# Interface review of a minibinder against a bacterial acyl dehydratase

Target, a bacterial acyl dehydratase: MTFTPEMAKVGDILPPLSFGPITRTKLALYAGASGDHNPIHIDTDFAKKAGLQDVFAHGMLSMAQLGRVATDWAGIDRLRGLSSRFTALTPVGATVTCEGRIAEKFEQDGAPMLRIALTATIDDGTQTLRGEALISAA

Starting minibinder, 81 residues: MTLDEFAAQVRRDYPDEVDVIDNPDGSVTFYATTRLAWQLASLFPSAVGPEARPQGGRAIDFVFDPDDTVRPAELRVRVVN

Backbone model:
Amino acid sequence: MTFTPEMAKVGDILPPLSFGPITRTKLALYAGASGDHNPIHIDTDFAKKAGLQDVFAHGMLSMAQLGRVATDWAGIDRLRGLSSRFTALTPVGATVTCEGRIAEKFEQDGAPMLRIALTATIDDGTQTLRGEALISAA
Amino acid sequence: MTLDEFAAQVRRDYPDEVDVIDNPDGSVTFYATTRLAWQLASLFPSAVGPEARPQGGRAIDFVFDPDDTVRPAELRVRVVN
Repeated sequence: MTFTPEMAKVGDILPPLSFGPITRTKLALYAGASGDHNPIHIDTDFAKKAGLQDVFAHGMLSMAQLGRVATDWAGIDRLRGLSSRFTALTPVGATVTCEGRIAEKFEQDGAPMLRIALTATIDDGTQTLRGEALISAA
Repeated sequence: MTLDEFAAQVRRDYPDEVDVIDNPDGSVTFYATTRLAWQLASLFPSAVGPEARPQGGRAIDFVFDPDDTVRPAELRVRVVN
């Protein structure tokens, strides 16, 4: 049983979310859906000319899943902010695990808020995203 | 391209859809629909900096206003070290 935003305490762990393995087909479909047609994510010849072994996932594909750790728990209507630093590439073949922890309870304009620390980590332990979500606890 | 050049391109491409603010710290803020802000956030790491550079050194912050029906997303992008 998960806890609600109103009941949340600092240190509480949110249900994690995993996605992948990342396939080139998934990236092609995501490129179409997202409008990010950068060939570094879809054209292997382009990626090799750029010095990479293969295409790699759009950062925002992973950031969308990172945000879902918060929104699957709290609902999209409570989401007030989502932030991330991109700390490593997500390669084809990786499975990404997104995790969230309540890092802070605070007030904004008299309303209760939660800051959720978020991380995305791939199979070899590499952190690919580090960020946070801001959730209304009202 | 540079972040300033990226911001200039967004101003040219979306003059009626996106408000673009250059911040004193060198970051740039875009106010847009959620979908367009997401698309800009997706393009930013590839457009700013060398093509082969890892996505590291880039940071993205969204703020969402659920009461704004025109431009509910505030997207700030920055190059970090």

The site combines a strand edge, target Arg80 to Phe86, with a hydrophobic patch around target Met60 and Met63 and a polar loop carrying target Asp36 and Asn38. The binder's strand 3 pairs with the edge through backbone hydrogen bonds, while its helix 2 lies across the patch and the loop.

All structures here, and every gain, loss or tie, are computed rather than measured. Substitutions always refer to the binder, and each trial is compared with the current lead, initially the starting design.

## Helix 2 and strand 3 around the methionine patch

Trial 1 makes W38R, S42E and F62L, and ranks far worse. In the current lead, binder Trp38 and Ser42 on helix 2 and Phe62 on strand 3 all meet target Met60. The variant cannot be placed reliably, but adding charges and removing aromatic rings plausibly suits this greasy surface poorly.

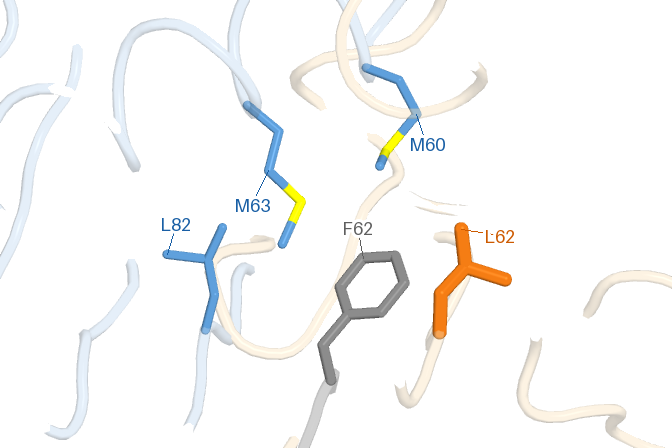
F62L overlaid on the earlier pose near target Met60, Met63 and Leu82, with the old side chain gray, the new one orange and target residues blue. Dashes in these pictures mark polar contacts in a single prediction; the text goes by what most predictions agree on, which may be fewer bonds.

With L43Y, Q55L and I60S in trial 2, predicted binding is far weaker. Binder Leu43 originally rests against target Asp36, binder Gln55 against target Phe56, Phe86 and Leu89, and binder Ile60 against target Met63 and Phe86. No dependable complex emerges. Serine may be too small and polar to replace the isoleucine, though its effect is not isolated.

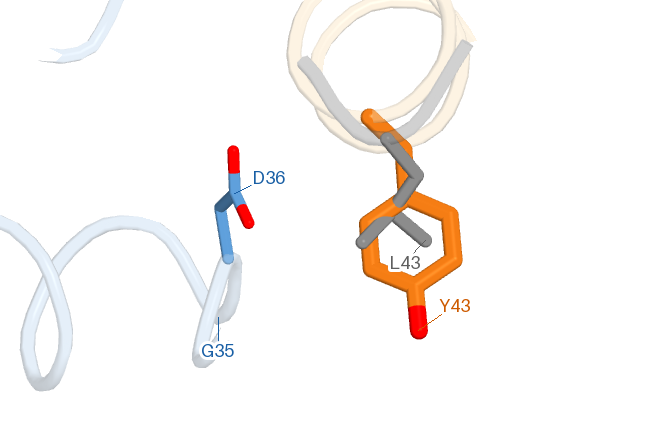
L43Y overlaid on the earlier pose beside target Gly35 and Asp36.

Trial 3 combines E51M, A52M and Q55Y on helix 2 and is far less likely to bind, by the model. Of the replaced residues, only binder Gln55 has steady target contacts. Tyrosine might crowd the area around target Phe86, but the variant's placement is too uncertain to tell.

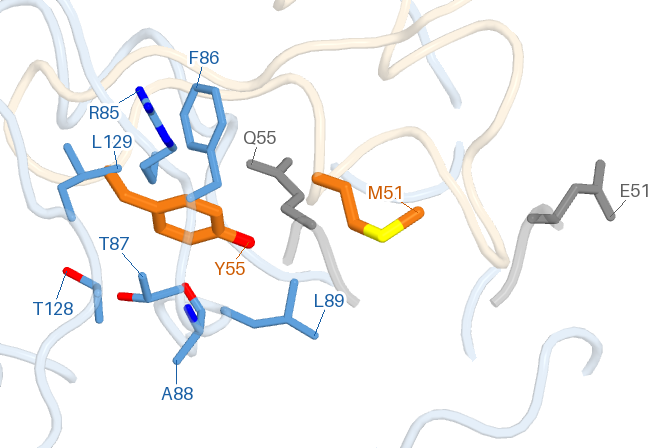
Q55Y and E51M overlaid on the earlier pose near target Arg85 to Leu89.

A52M, F62V and F64N, in trial 4, rank far worse. The binder's two phenylalanines cover target Met60, Met63 and Leu79 to Leu82 in the current lead. The variant has no settled binding position, perhaps because backbone pairing needs support from large hydrophobic side chains.

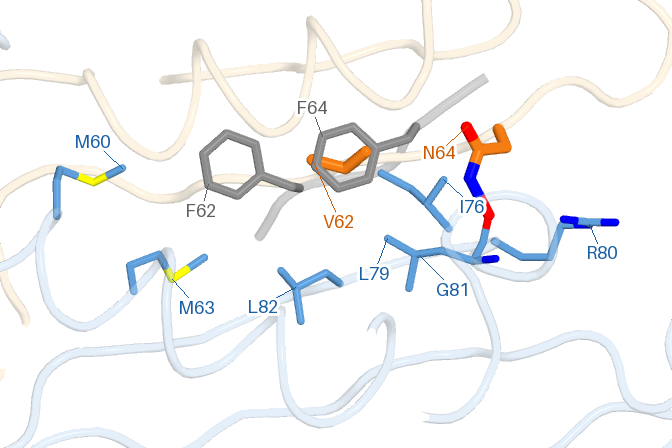
F62V and F64N with target Met60, Met63 and Leu79 to Leu82.

Trial 5 introduces Q39N, S46W and E51I on helix 2, and predicted binding weakens sharply. Binder Ser46 starts out hydrogen-bonded to target Asn38, while the other two positions contribute little contact. Tryptophan removes the hydroxyl and may be too bulky for this polar loop, although there is no reliable structure to check.

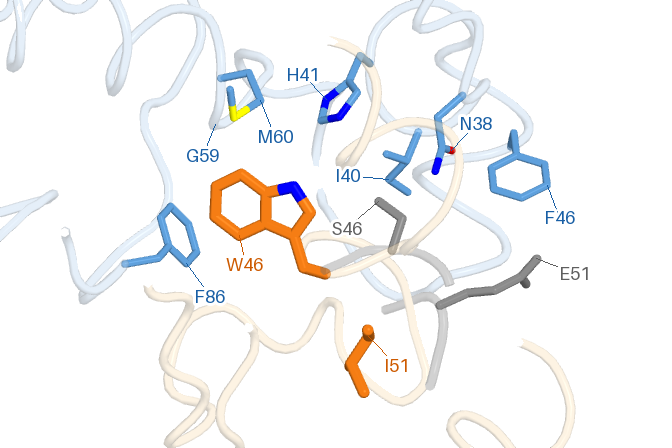
S46W and E51I with target Asn38, Ile40, His41 and Phe86.

Trial 6 makes W38F alone and ranks far worse. Binder Trp38 hydrogen-bonds to target Tyr30 and lies against target Met60, Met63 and Ala64. Phenylalanine is smaller and cannot donate that bond, and the variant docks unconvincingly. The starting interface, at least, appears to depend on the indole.

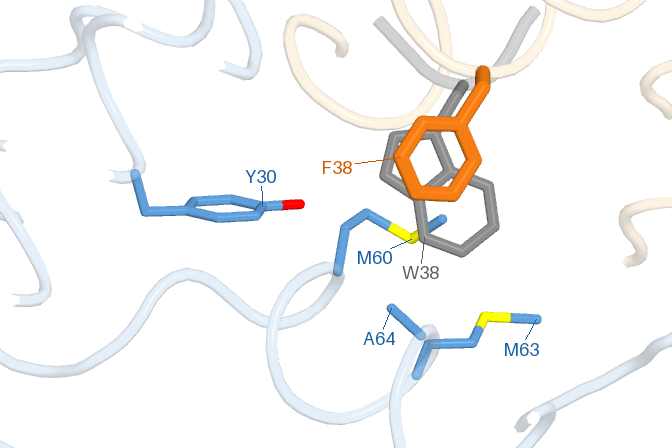
W38F overlaid on the earlier pose among target Tyr30, Met60, Met63 and Ala64.

In trial 7, F62V, F64D and R78L leave the design far less likely to bind, by the model. Binder Arg78, on strand 4, has no steady target contact, so suspicion falls on losing both strand 3 rings, as in trial 4. The new contacts are again uncertain.

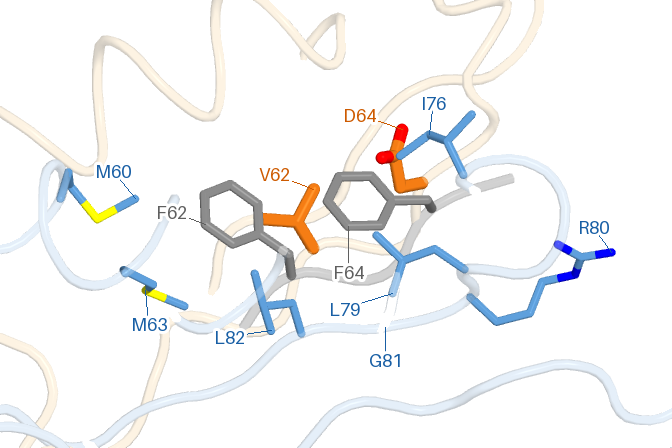
F62V and F64D overlaid on the earlier pose near target Met60, Met63 and Leu79 to Leu82.

Trial 8, with W38G, S42D and Q55N, ranks worse. Binder Gly38 and Asn55 only graze the target. Binder Asp42 hydrogen-bonds to target His41 and the Gly59 backbone, but sits near the like charge of target Asp36. The binder also shifts, its strand slipping so that its Ile60 pairs with target Phe86 instead of Ser84. Lost packing and charge repulsion could both contribute.

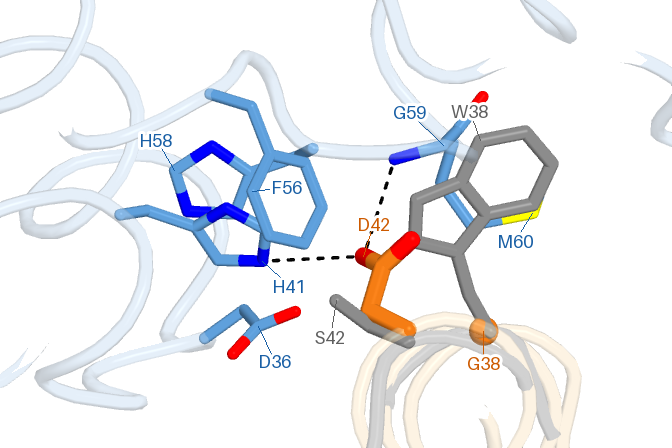
S42D and W38G near target Asp36, His41, Gly59 and Met60, with the old binder overlaid on the new pose.

## The surface around target Phe86

Trial 9 makes R58I on strand 3, and predicted binding is far stronger. Binder Ile58 keeps the arginine's backbone hydrogen bond to target Phe86 and adds packing against that residue. Nearby, binder Ala52 gains contact with target Phe86 and Ala88, and binder Arg53 forms a backbone bond to target Phe86. A branched hydrophobic residue probably suits both the strand and its aromatic neighbor. This variant becomes the current lead.

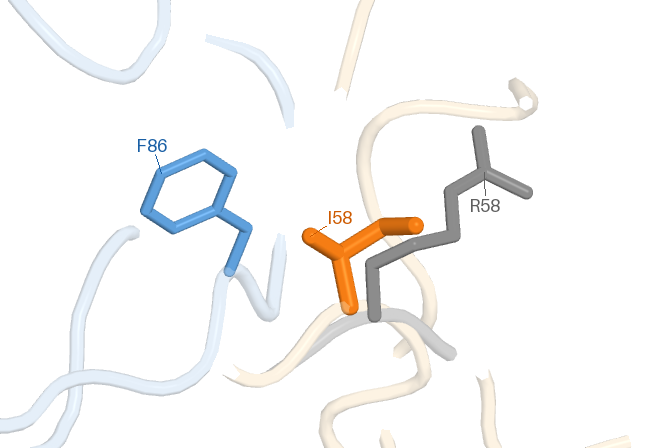
R58I beside target Phe86.

Trial 10 adds P45H, R53I and V63R and ranks better. Binder His45 retains the proline's contact with target Phe86, while binder Ile53 trades a backbone bond for packing against target Phe86, Ala88 and Leu89. On strand 3, binder Arg63 reaches target Leu134. These gains may outweigh the packing lost by binder Ala52 and Ile58, but no substitution can take sole credit. All three are carried forward.

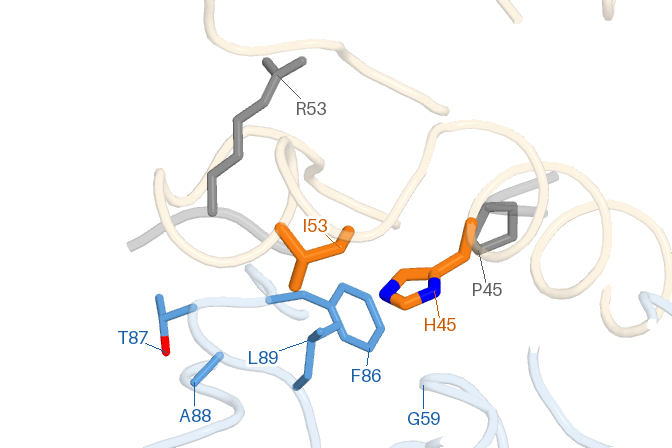
R53I and P45H with target Gly59 and Phe86 to Leu89.

## The central face and its periphery

W38I, S42T and P54H, in trial 11, rank about the same and are not kept. Binder Ile38 loses the tryptophan's contacts, Thr42 still meets target Asp36 but without a hydrogen bond, and binder His54 makes no steady contact. Meanwhile, binder His45 gains contacts with target His58, Gly59 and Met60. That may compensate, and this lead seems less dependent on its Trp38 than the starting design.

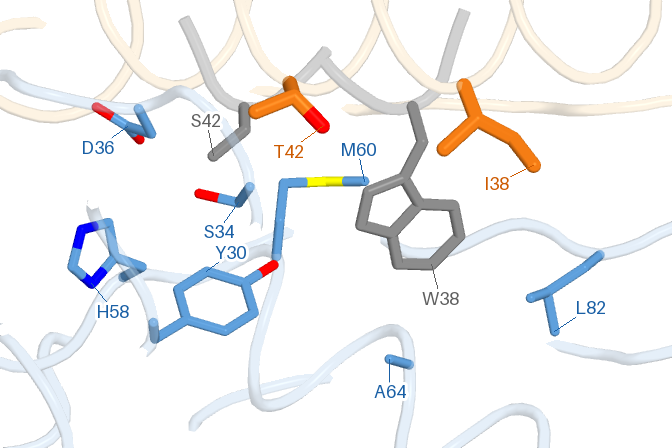
S42T and W38I with target Tyr30, Asp36, His58 and Met60.

Trial 12 makes R12A, leaving predicted binding essentially unchanged. Neither side chain at this helix 1 position engages the target, which fits the neutral result. The current lead stays.

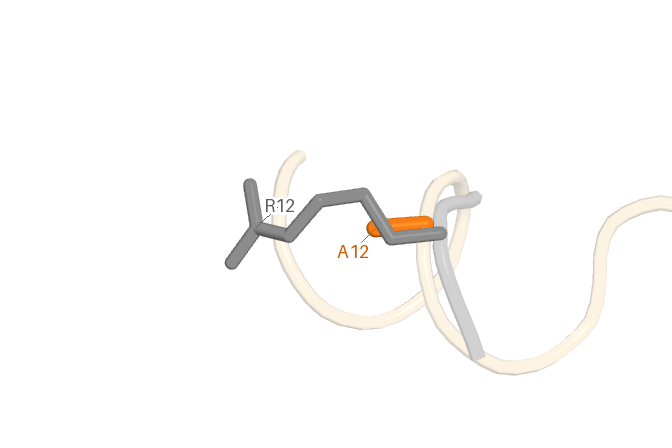
R12A, with no target residue near enough to draw.

Trial 13 brings G57S, I60Y and V80A and ranks about level with the current lead. Binder Tyr60 preserves the isoleucine's contacts and also reaches target Met60, which binder Phe62 gives up. In the binder's loops, Ser57 remains marginal and Ala80 loses the valine's contact with target Arg85. Gains and losses may cancel, and the set is not retained.

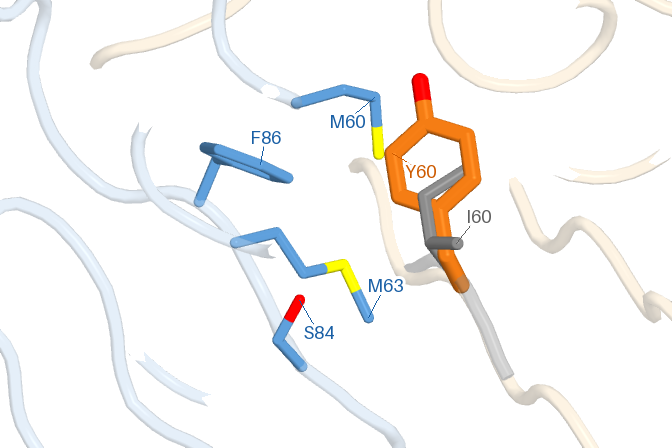
I60Y among target Met60, Met63, Ser84 and Phe86.

With R12A, W38F and A59D, the trial 14 design is more likely to bind, by the model. Binder Asp59 adds a salt bridge to target Arg85, where alanine offers only packing. Binder Phe38 keeps just target Met60 from the tryptophan's partners, while binder Gln39 and His45 gain hydrogen bonds to the backbones of target Gly35 and Gly59, respectively.

The salt bridge is a plausible contributor, though it is not tested alone. The contrast with trial 6 suggests that added support elsewhere makes the smaller ring tolerable. All three substitutions enter the current lead.

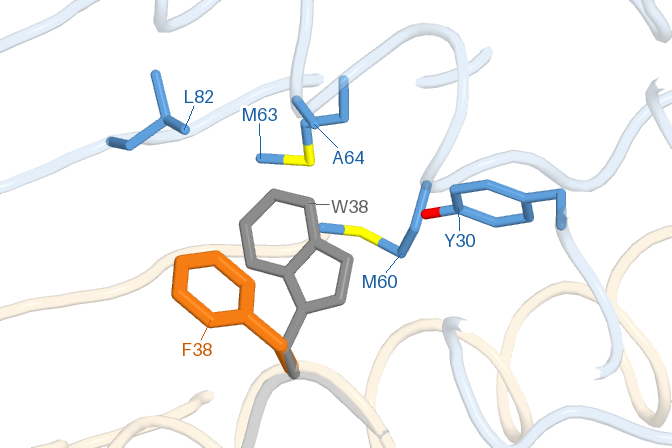
W38F among target Tyr30, Met60, Met63, Ala64 and Leu82.

## The strand edge and the polar loop

Trial 15 makes I58L and ranks about the same. Leucine preserves the backbone bond to target Phe86 but lacks the packing that binder Ile58 has in this lead. That packing therefore seems dispensable here, and the gain in trial 9 may partly reflect removing arginine. Isoleucine stays.

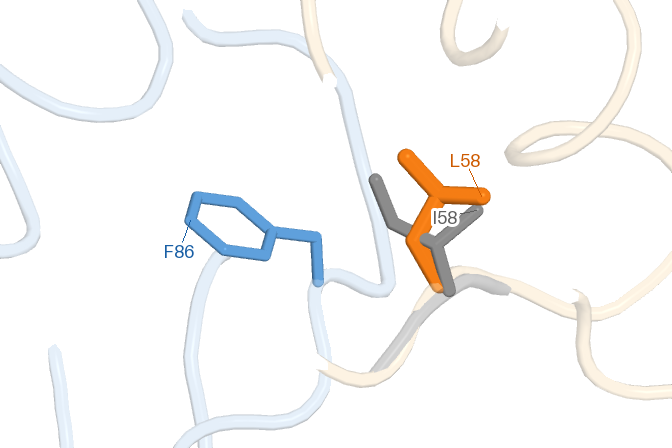
I58L beside target Phe86.

Predicted binding is weaker with S42F in trial 16. Binder Phe42 contacts target Tyr30, Ser34 and Met60 but forfeits the serine's hydrogen bond to target Asp36. Binder Phe38 and Gln39 also lose their hold on target Met60 and Gly35, respectively. The ring appears to make room at its neighbors' expense, and it is not kept.

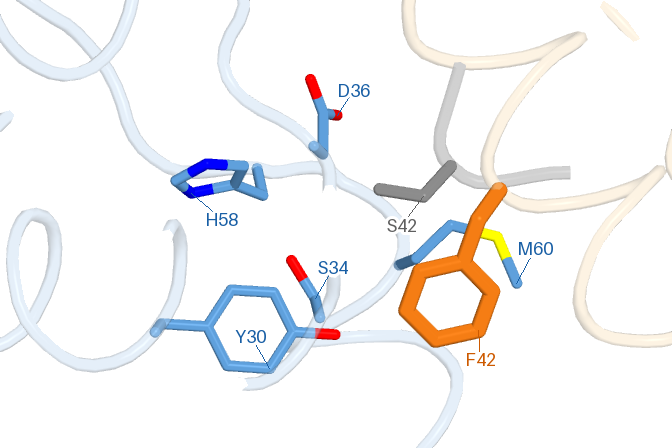
S42F with target Tyr30, Ser34, Asp36, His58 and Met60.

Trial 17 combines A41T, I53S and D61A and ranks far worse. Binder Thr41 still meets target Met60, but binder Ser53 loses the isoleucine's contacts with target Phe86, Thr87 and Ala88. Binder Ala61 remains against target Ser83 without the aspartate's hydrogen bond, and binder Arg63 loses its bond to the same serine. Either the hydrophobic or the polar losses could account for the drop, and the current lead stands.

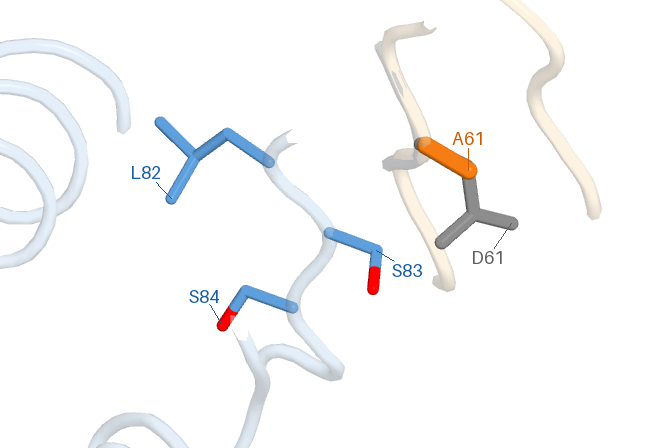
D61A beside target Leu82, Ser83 and Ser84.

In trial 18, A7V, Q39R and I58L make no appreciable difference to predicted binding. Binder position 7, on helix 1, stays out of contact. Binder Arg39 only brushes the polar loop, losing the glutamine's bond to target Gly35, and binder Leu58 again keeps only the backbone pairing. These losses appear tolerable, but the set is not adopted.

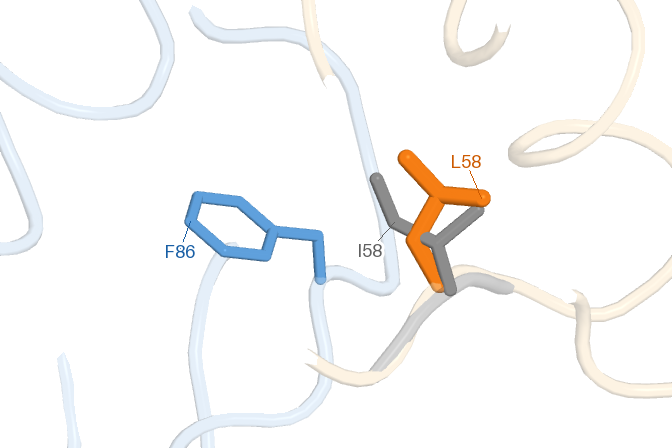
I58L next to target Phe86.

## The whole interface

The best design overall comes from trial 14 and ranks far better than the start. It carries R12A, W38F, P45H, R53I, R58I, A59D and V63R.

Final sequence: MTLDEFAAQVRADYPDEVDVIDNPDGSVTFYATTRLAFQLASLFHSAVGPEAIPQGGIDIDFRFDPDDTVRPAELRVRVVN

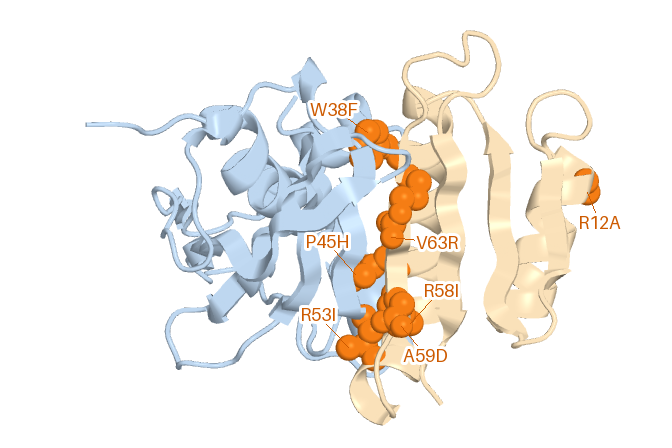
The final complex, with the target pale blue, the binder pale orange and side chains that differ from the start shown as orange spheres.

The predictions favor a binder strand whose positions 58, 60, 62 and 64 pair with the backbones of target Phe86, Ser84, Leu82 and Arg80. Its side chains are best kept hydrophobic or aromatic: isoleucine or leucine at 58, isoleucine or possibly tyrosine at 60, and phenylalanine at 62 and 64. Between them, binder Asp59 complements target Arg85, and binder Asp61 and Arg63 hydrogen-bond to target Ser83. Apart from position 58, these preferences rest on combined substitutions.

On helix 2, the favored design places binder Ile53 and His45 against target Phe86, and the small hydroxyl side chains of binder Ser42 and Ser46 toward the polar loop. Binder position 38 depends on context, favoring tryptophan in the starting interface but accepting smaller hydrophobic residues in later ones. The predictions argue against arginine at binder position 58, a bulky ring at 42, and combinations that strip the rings from 62 and 64 or put serine at 53 or 60.